The target was an MmcQ/YjbR family DNA-binding protein from Actinomycetes, or possibly one domain of it. The site was largely helical, with adjoining loops, and mixed acidic side chains with nonpolar patches. The binder was a nanobody. Structures and binding outcomes alike were predicted by computation, and none was measured. Residues are numbered sequentially along each chain, without an antibody numbering scheme.

Target sequence: MATVADVRWLGSSLERSYEVFVRGRLKFRVGSIVYVAFSLDETEMGFGFPKEERAALVASAPDRFHMPRESEMRFNWVESSLAALDPIEACEFVVDAWRLCVPKKVAAAYDLTHPDGPGPDRPETGPETGGER

Starting nanobody, the initial lead: EVQLVESGGGVVQPGGSLRLSCAASGFSLRFYPMYWYRQAAGIERELIARIMSGGSIYYVDSVKGRFTISRDNSENTMYLQMNSLRAEDTGLYYCAKRDHATPSTEARIWGQGTLVTVSS

Predicted starting complex, target first:
Amino acid sequence: MATVADVRWLGSSLERSYEVFVRGRLKFRVGSIVYVAFSLDETEMGFGFPKEERAALVASAPDRFHMPRESEMRFNWVESSLAALDPIEACEFVVDAWRLCVPKKVAAAYDLTHPDGPGPDRPETGPETGGER
Amino acid sequence: EVQLVESGGGVVQPGGSLRLSCAASGFSLRFYPMYWYRQAAGIERELIARIMSGGSIYYVDSVKGRFTISRDNSENTMYLQMNSLRAEDTGLYYCAKRDHATPSTEARIWGQGTLVTVSS
Repeated sequence: MATVADVRWLGSSLERSYEVFVRGRLKFRVGSIVYVAFSLDETEMGFGFPKEERAALVASAPDRFHMPRESEMRFNWVESSLAALDPIEACEFVVDAWRLCVPKKVAAAYDLTHPDGPGPDRPETGPETGGER
Repeated sequence: EVQLVESGGGVVQPGGSLRLSCAASGFSLRFYPMYWYRQAAGIERELIARIMSGGSIYYVDSVKGRFTISRDNSENTMYLQMNSLRAEDTGLYYCAKRDHATPSTEARIWGQGTLVTVSS
């Protein structure tokens, strides 16, 4: 279903985001924070996800998502097989992970120009306020 | 188990107001995009409003300015405030969550629906 190619464009196009290779593994970073990482064979994607909700996500679809390694359990992180993801879904997870590591004003600016997220194009209808403060 | 329960529907005159509620259980709704749909008789369900996890909101043109989506994360509940109701707003109103059991981005977990009738 999804591949690295489906999401890679986001790693260099999201504000403050850049890609890096560490021991052959592609990663997306904001500053020193890794918010997406791929396995060496590019079949697995790890991404930032609130650790408070991680167990519920895995339980909802254990054939698609799994807990990180024991040494990574303290981080806001979850893992998925890319083949188990829809390409648009994978893009949504990448953007959500990026939101966790940028200032709220940076994430809000993105949301204003992408009311439907990173996937399908929609005509601009004007954003509504979400009660931000 | 993920569950959504709508309430607050009823009979109201044109120009009136209703507030719908969507109580969520089995997940924390603040972390997910959440949706309101409606279905008039003989018509497919249509999306009317969406709130993203980051708080961004979308409305279809026919309800923009009249309906307000919001959520209360401490109550794990989403709301739809409907003002200036019209006869064409009559229908079953559903809240929905993305269904992660399948990879389809169109898959939804639905509530049972709550009926809104706008009639004089």

The first variant carried F27G in CDR1, and computed binding went down. F27 had only grazed the target's E53, yet the variant could not be placed reliably on the target. The ring may have supported the loop's shape, which glycine would loosen.

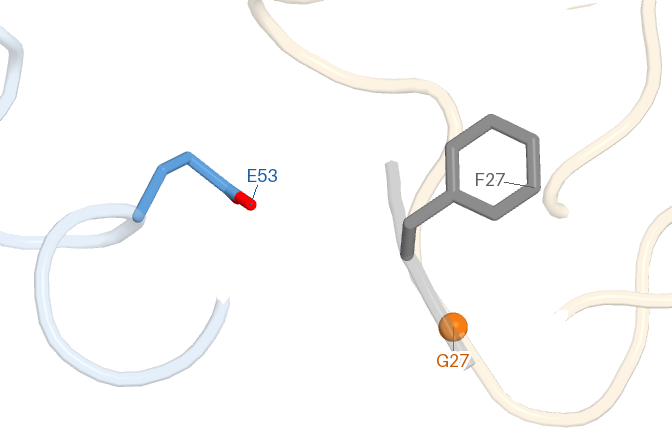
F27G is shown near target E53, with the old side chain gray, the new one orange and target residues blue. Each close-up shows one of several predicted models, with close polar atoms joined by dashes; a bond that most other predictions lack is treated as absent in the text.

With G54T in CDR2, computed binding also fell. G54 had lain just within reach of the target's D111, and threonine left the binding mode uncertain. A branched side chain may have fitted this position poorly.

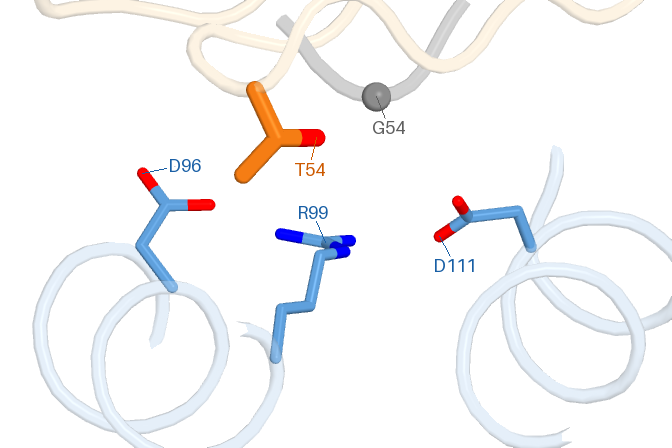
G54T is shown with target D96, R99 and D111.

Pairing F31N in CDR1 with T105Y in CDR3 lowered computed binding. F31 had rested against the target's P50 and E53, and T105 against its D86, I88 and E89. No dependable complex emerged, and the effects of the two substitutions could not be separated.

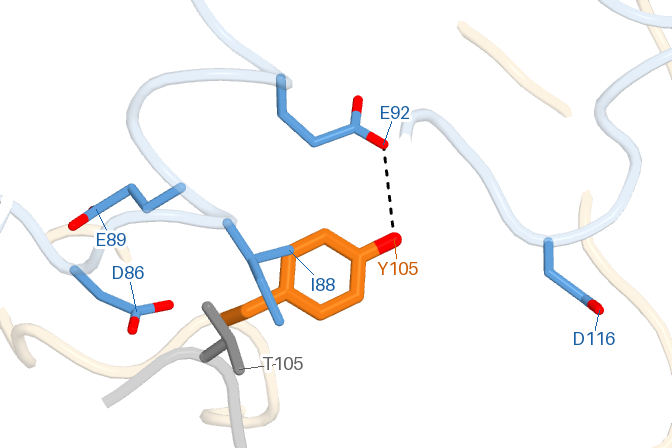
T105Y is shown with target D86, I88, E89, E92 and D116.

Computed binding went down with R98S in CDR3. The arginine had formed salt bridges with the target's E89 and E92. The variant's placement was uncertain, but a short, neutral serine could not supply that charge pairing, which probably explained the loss.

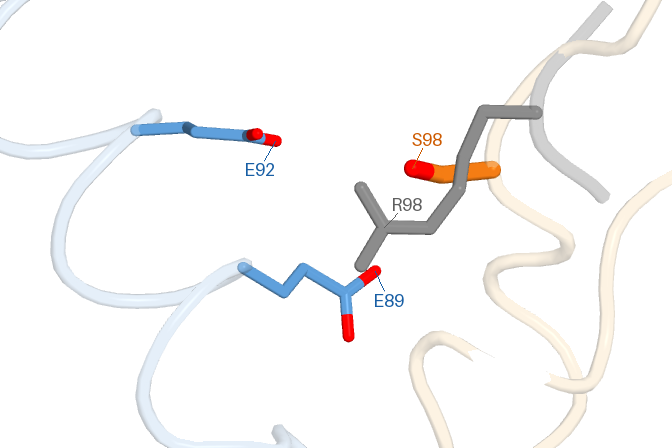
R98S is shown beside target E89 and E92.

The CDR1 substitution Y32I reduced computed binding. Y32 had made only glancing contact with the target's F49, E53 and L57, and the variant had no well-defined position. Such light contacts did not by themselves explain the result.

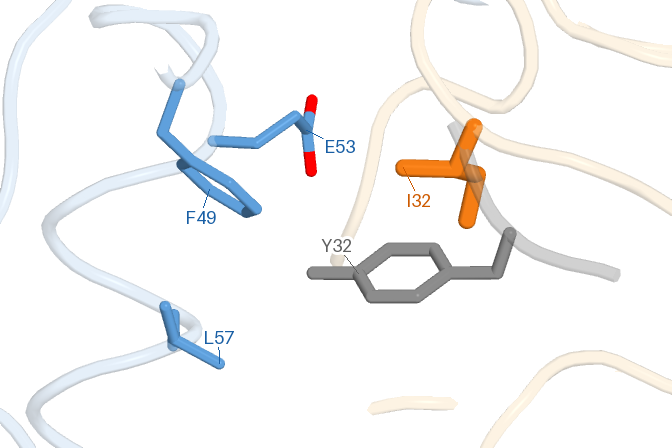
Y32I is shown with target F49, E53 and L57.

When F31M was combined with Y58G in CDR2, computed binding dropped. The variant lacked the ring that had met the target's P50 and E53 and gave no reliable complex. Y58 had held no steady target contact, which pointed tentatively to position 31.

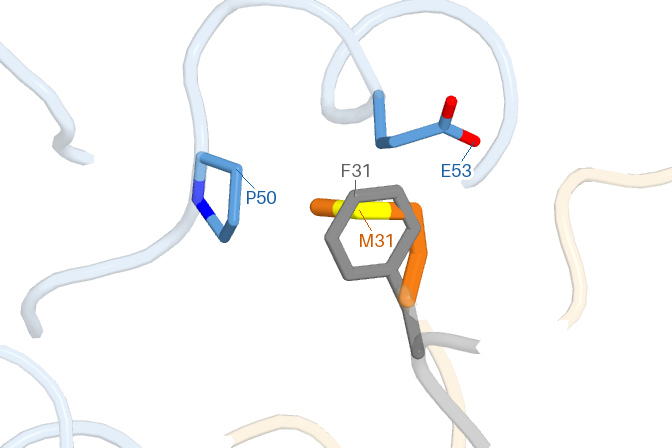
F31M is shown beside target P50 and E53.

F31D alone sent computed binding down. No trustworthy arrangement replaced the packing against the target's P50 and E53. Aspartate offered little nonpolar surface, and its charge may also have been unwelcome near that glutamate.

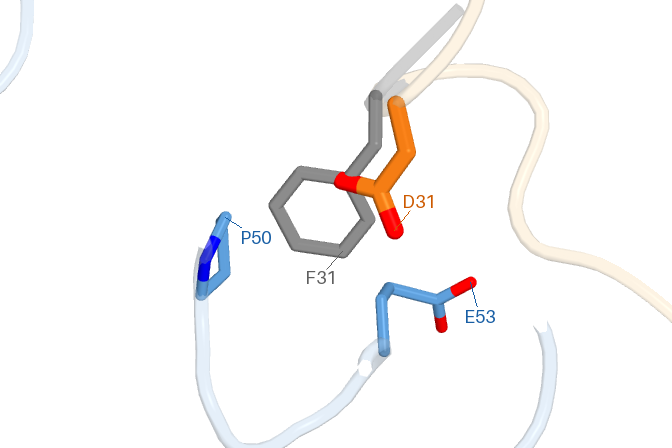
F31D is shown near target P50 and E53, with the variant laid onto the earlier design's pose.

For A101L in CDR3, computed binding declined. Alanine had brushed the target's S60, A61 and R64, whereas the leucine variant could not be positioned with confidence. There may have been too little room for the larger side chain.

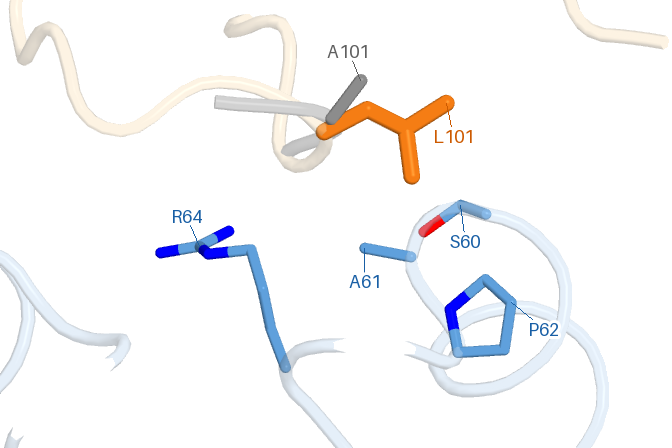
A101L is shown near target S60, A61, P62 and R64, with the variant laid onto the earlier design's pose.

Together, Y58H and T105A left computed binding about the same. H58 gained packing against the target's P115, while A105 kept contact with its I88 and E89 but not D86. Elsewhere, binder R50 gained a hydrogen bond to the backbone of target H114, and binder T102 lost its backbone hydrogen bond to target R64. Gains and losses may have cancelled, and neither substitution was kept.

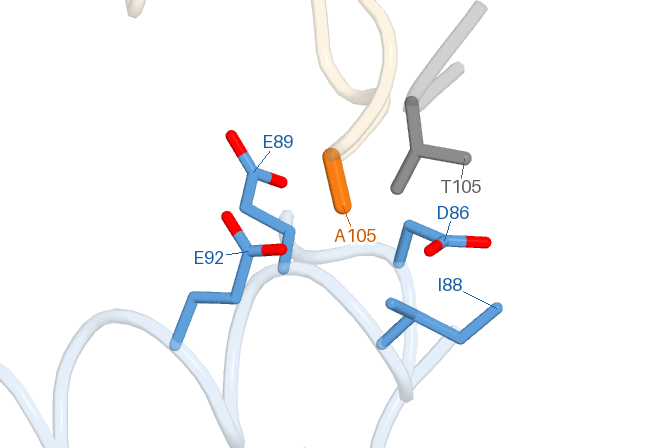
T105A is shown with target D86, I88, E89 and E92.

On its own, F31M lowered computed binding. The packing on the target's P50 and E53 gave way to an uncertain binding mode. Since methionine is also nonpolar, the position seemed to need the flat, rigid shape of the ring as well.

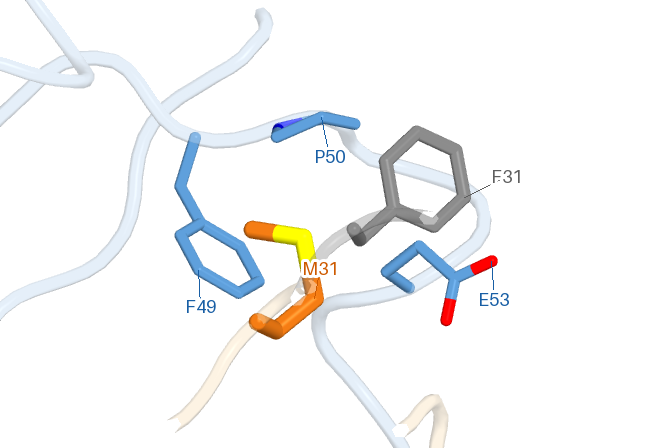
F31M is shown with target F49, P50 and E53.

Computed binding fell with F31E too, and no dependable complex was obtained. Repulsion from the target's E53 was possible, but removal of the ring from its P50 and E53 was the feature common to every substitution here. The starting design remained the current lead.

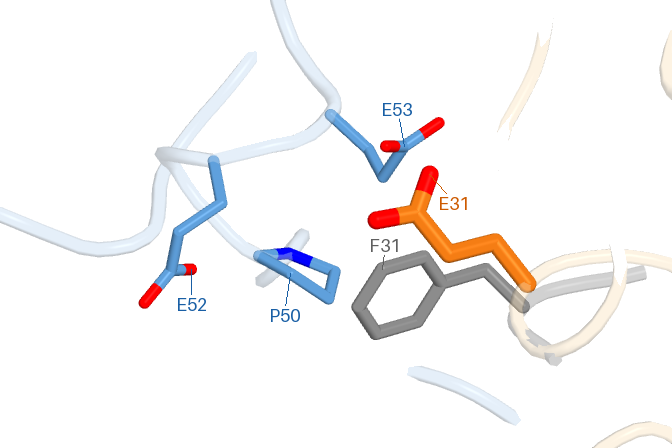
F31E is shown near target P50, E52 and E53, with the variant laid onto the earlier design's pose.

With R50K in CDR2, computed binding went up by a large margin. Arginine had donated a hydrogen bond to the backbone of the target's P115 and leaned against its D116. Lysine kept the bond and the positive charge but gave up the D116 contact. Its slimmer tip may have fitted more easily, although the contacts did not explain so large a gain. This variant became the current lead.

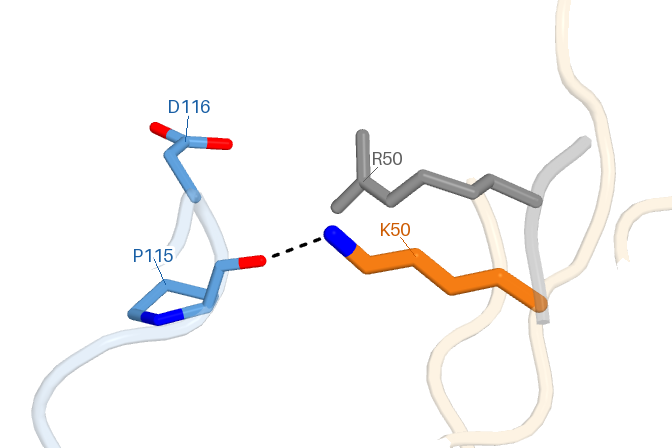
R50K is shown beside target P115 and D116.

Y58R made little difference to computed binding. In the current lead, Y58 now lay against the target's P115, and arginine preserved that contact while adding a salt bridge to its D116. The cost of stripping water from both charges may have offset their attraction. The substitution was not carried forward.

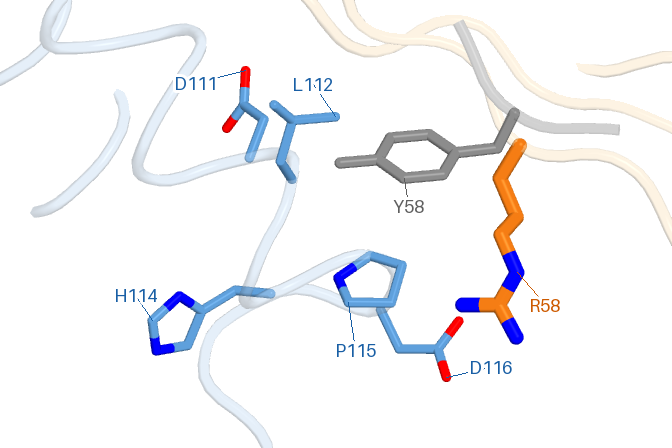
Y58R is shown with target D111, L112, H114, P115 and D116.

A variant bearing S53R in CDR2 and R98Q showed lower computed binding and was set aside. S53 had scarcely reached the target's D96 and R99, whereas R53 packed against D96 and formed a salt bridge with it. Q98, however, retained only faint contact with the target's E89 and E92. As R98S had also suggested, the two lost salt bridges were the likely cost, though S53R was not tested alone.

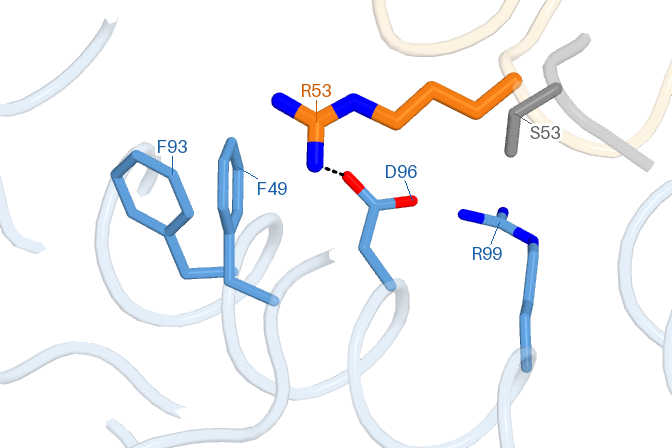
S53R is shown with target F49, F93, D96 and R99.

Computed binding rose when M52F and G54S were made together in CDR2. Methionine had contacted the target's D111, and phenylalanine extended that packing to its P115. Serine added a hydrogen bond to D111 where glycine in the current lead had no steady contact, and binder R98 gained packing against target E89. Serine lacks the methyl branch of the threonine tried earlier, which may have eased its fit, although the surrounding sequence also differed. Both substitutions joined the current lead, and neither could be credited separately.

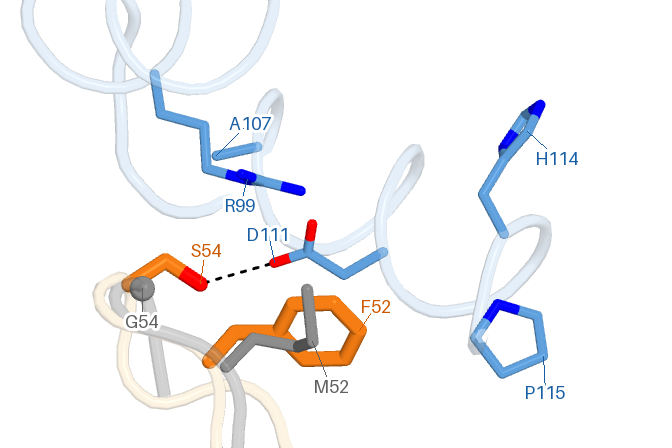
M52F and G54S are shown with target R99, A107, D111, H114 and P115.

Y58I raised computed binding and was kept. Isoleucine sat against the target's P115, as tyrosine had. The new contacts came from nearby binder S56, which gained a hydrogen bond to the backbone of target A108 and packing against target L112. A more compact residue at position 58 may have let CDR2 settle closer.

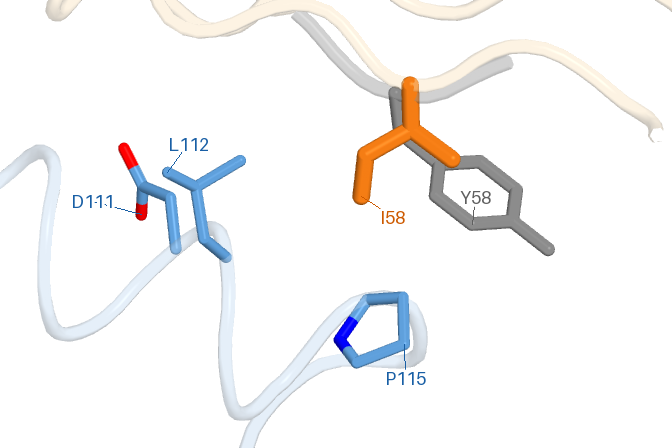
Y58I is shown with target D111, L112 and P115.

After A101S, computed binding was essentially unchanged. Light contact with the target's S60, A61 and R64 became firmer packing on S60. Set beside the leucine result, this suggested tolerance for small residues. The current lead retained alanine.

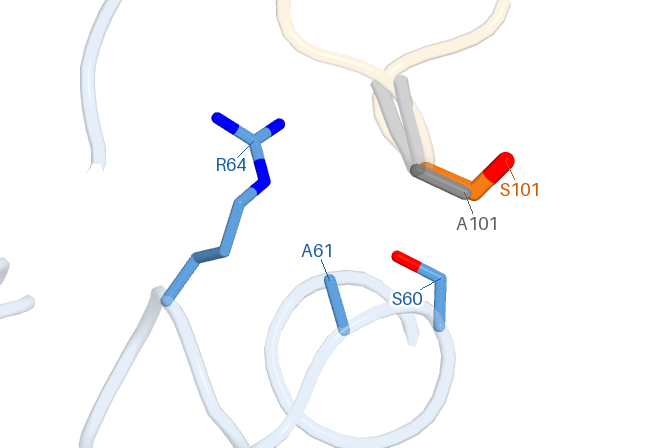
A101S is shown with target S60, A61 and R64.

Combining I58H with A101S also left computed binding about level, and neither was adopted. Histidine maintained the packing on target P115 and serine again met target S60, while binder S56 lost its contact with target L112. That contact therefore seemed dispensable, at least in this combination.

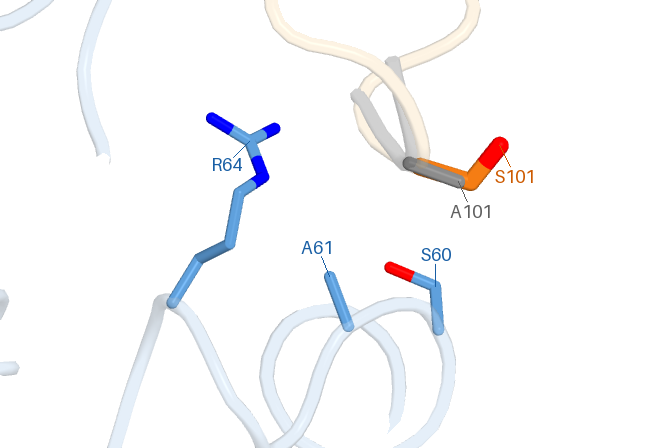
A101S, from the double variant, is shown with target S60, A61 and R64.

The best design overall carried R50K, M52F, G54S and Y58I, all in CDR2. Its computed binding was far above that of the starting nanobody, and its interface was predicted with confidence.

Final sequence: EVQLVESGGGVVQPGGSLRLSCAASGFSLRFYPMYWYRQAAGIERELIAKIFSSGSIIYVDSVKGRFTISRDNSENTMYLQMNSLRAEDTGLYYCAKRDHATPSTEARIWGQGTLVTVSS

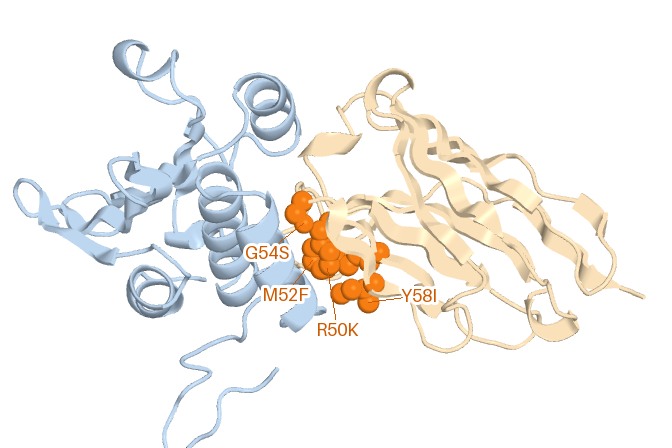
The whole final complex is shown with the target pale blue, the binder pale orange and the side chains that differ from the start as orange spheres.

The predictions favored a binder that engaged this target with all three loops. In CDR1 they favored aromatic residues: F31 against the target's P50, E52 and E53, Y32 hydrogen-bonded to its E53 in the final complex, and F27 perhaps as a structural support. In CDR3 they favored a positively charged R98 facing the target's E89 and E92, and a small residue at position 101. Binder H100 packed against target L57 and F93, and binder R30 paired with target E52, but neither was varied.

In CDR2 the predictions favored lysine over arginine at position 50, bonded to the backbone of target P115, along with the F52 and S54 pair around target D111 and P115. Position 58 was well served by isoleucine, with histidine comparable when accompanied by A101S. The predictions argued against removing the CDR1 rings or the charge at position 98, and against threonine at 54 or leucine at 101. Although the site was acidic, neither variant that placed a new arginine beside a target aspartate improved computed binding.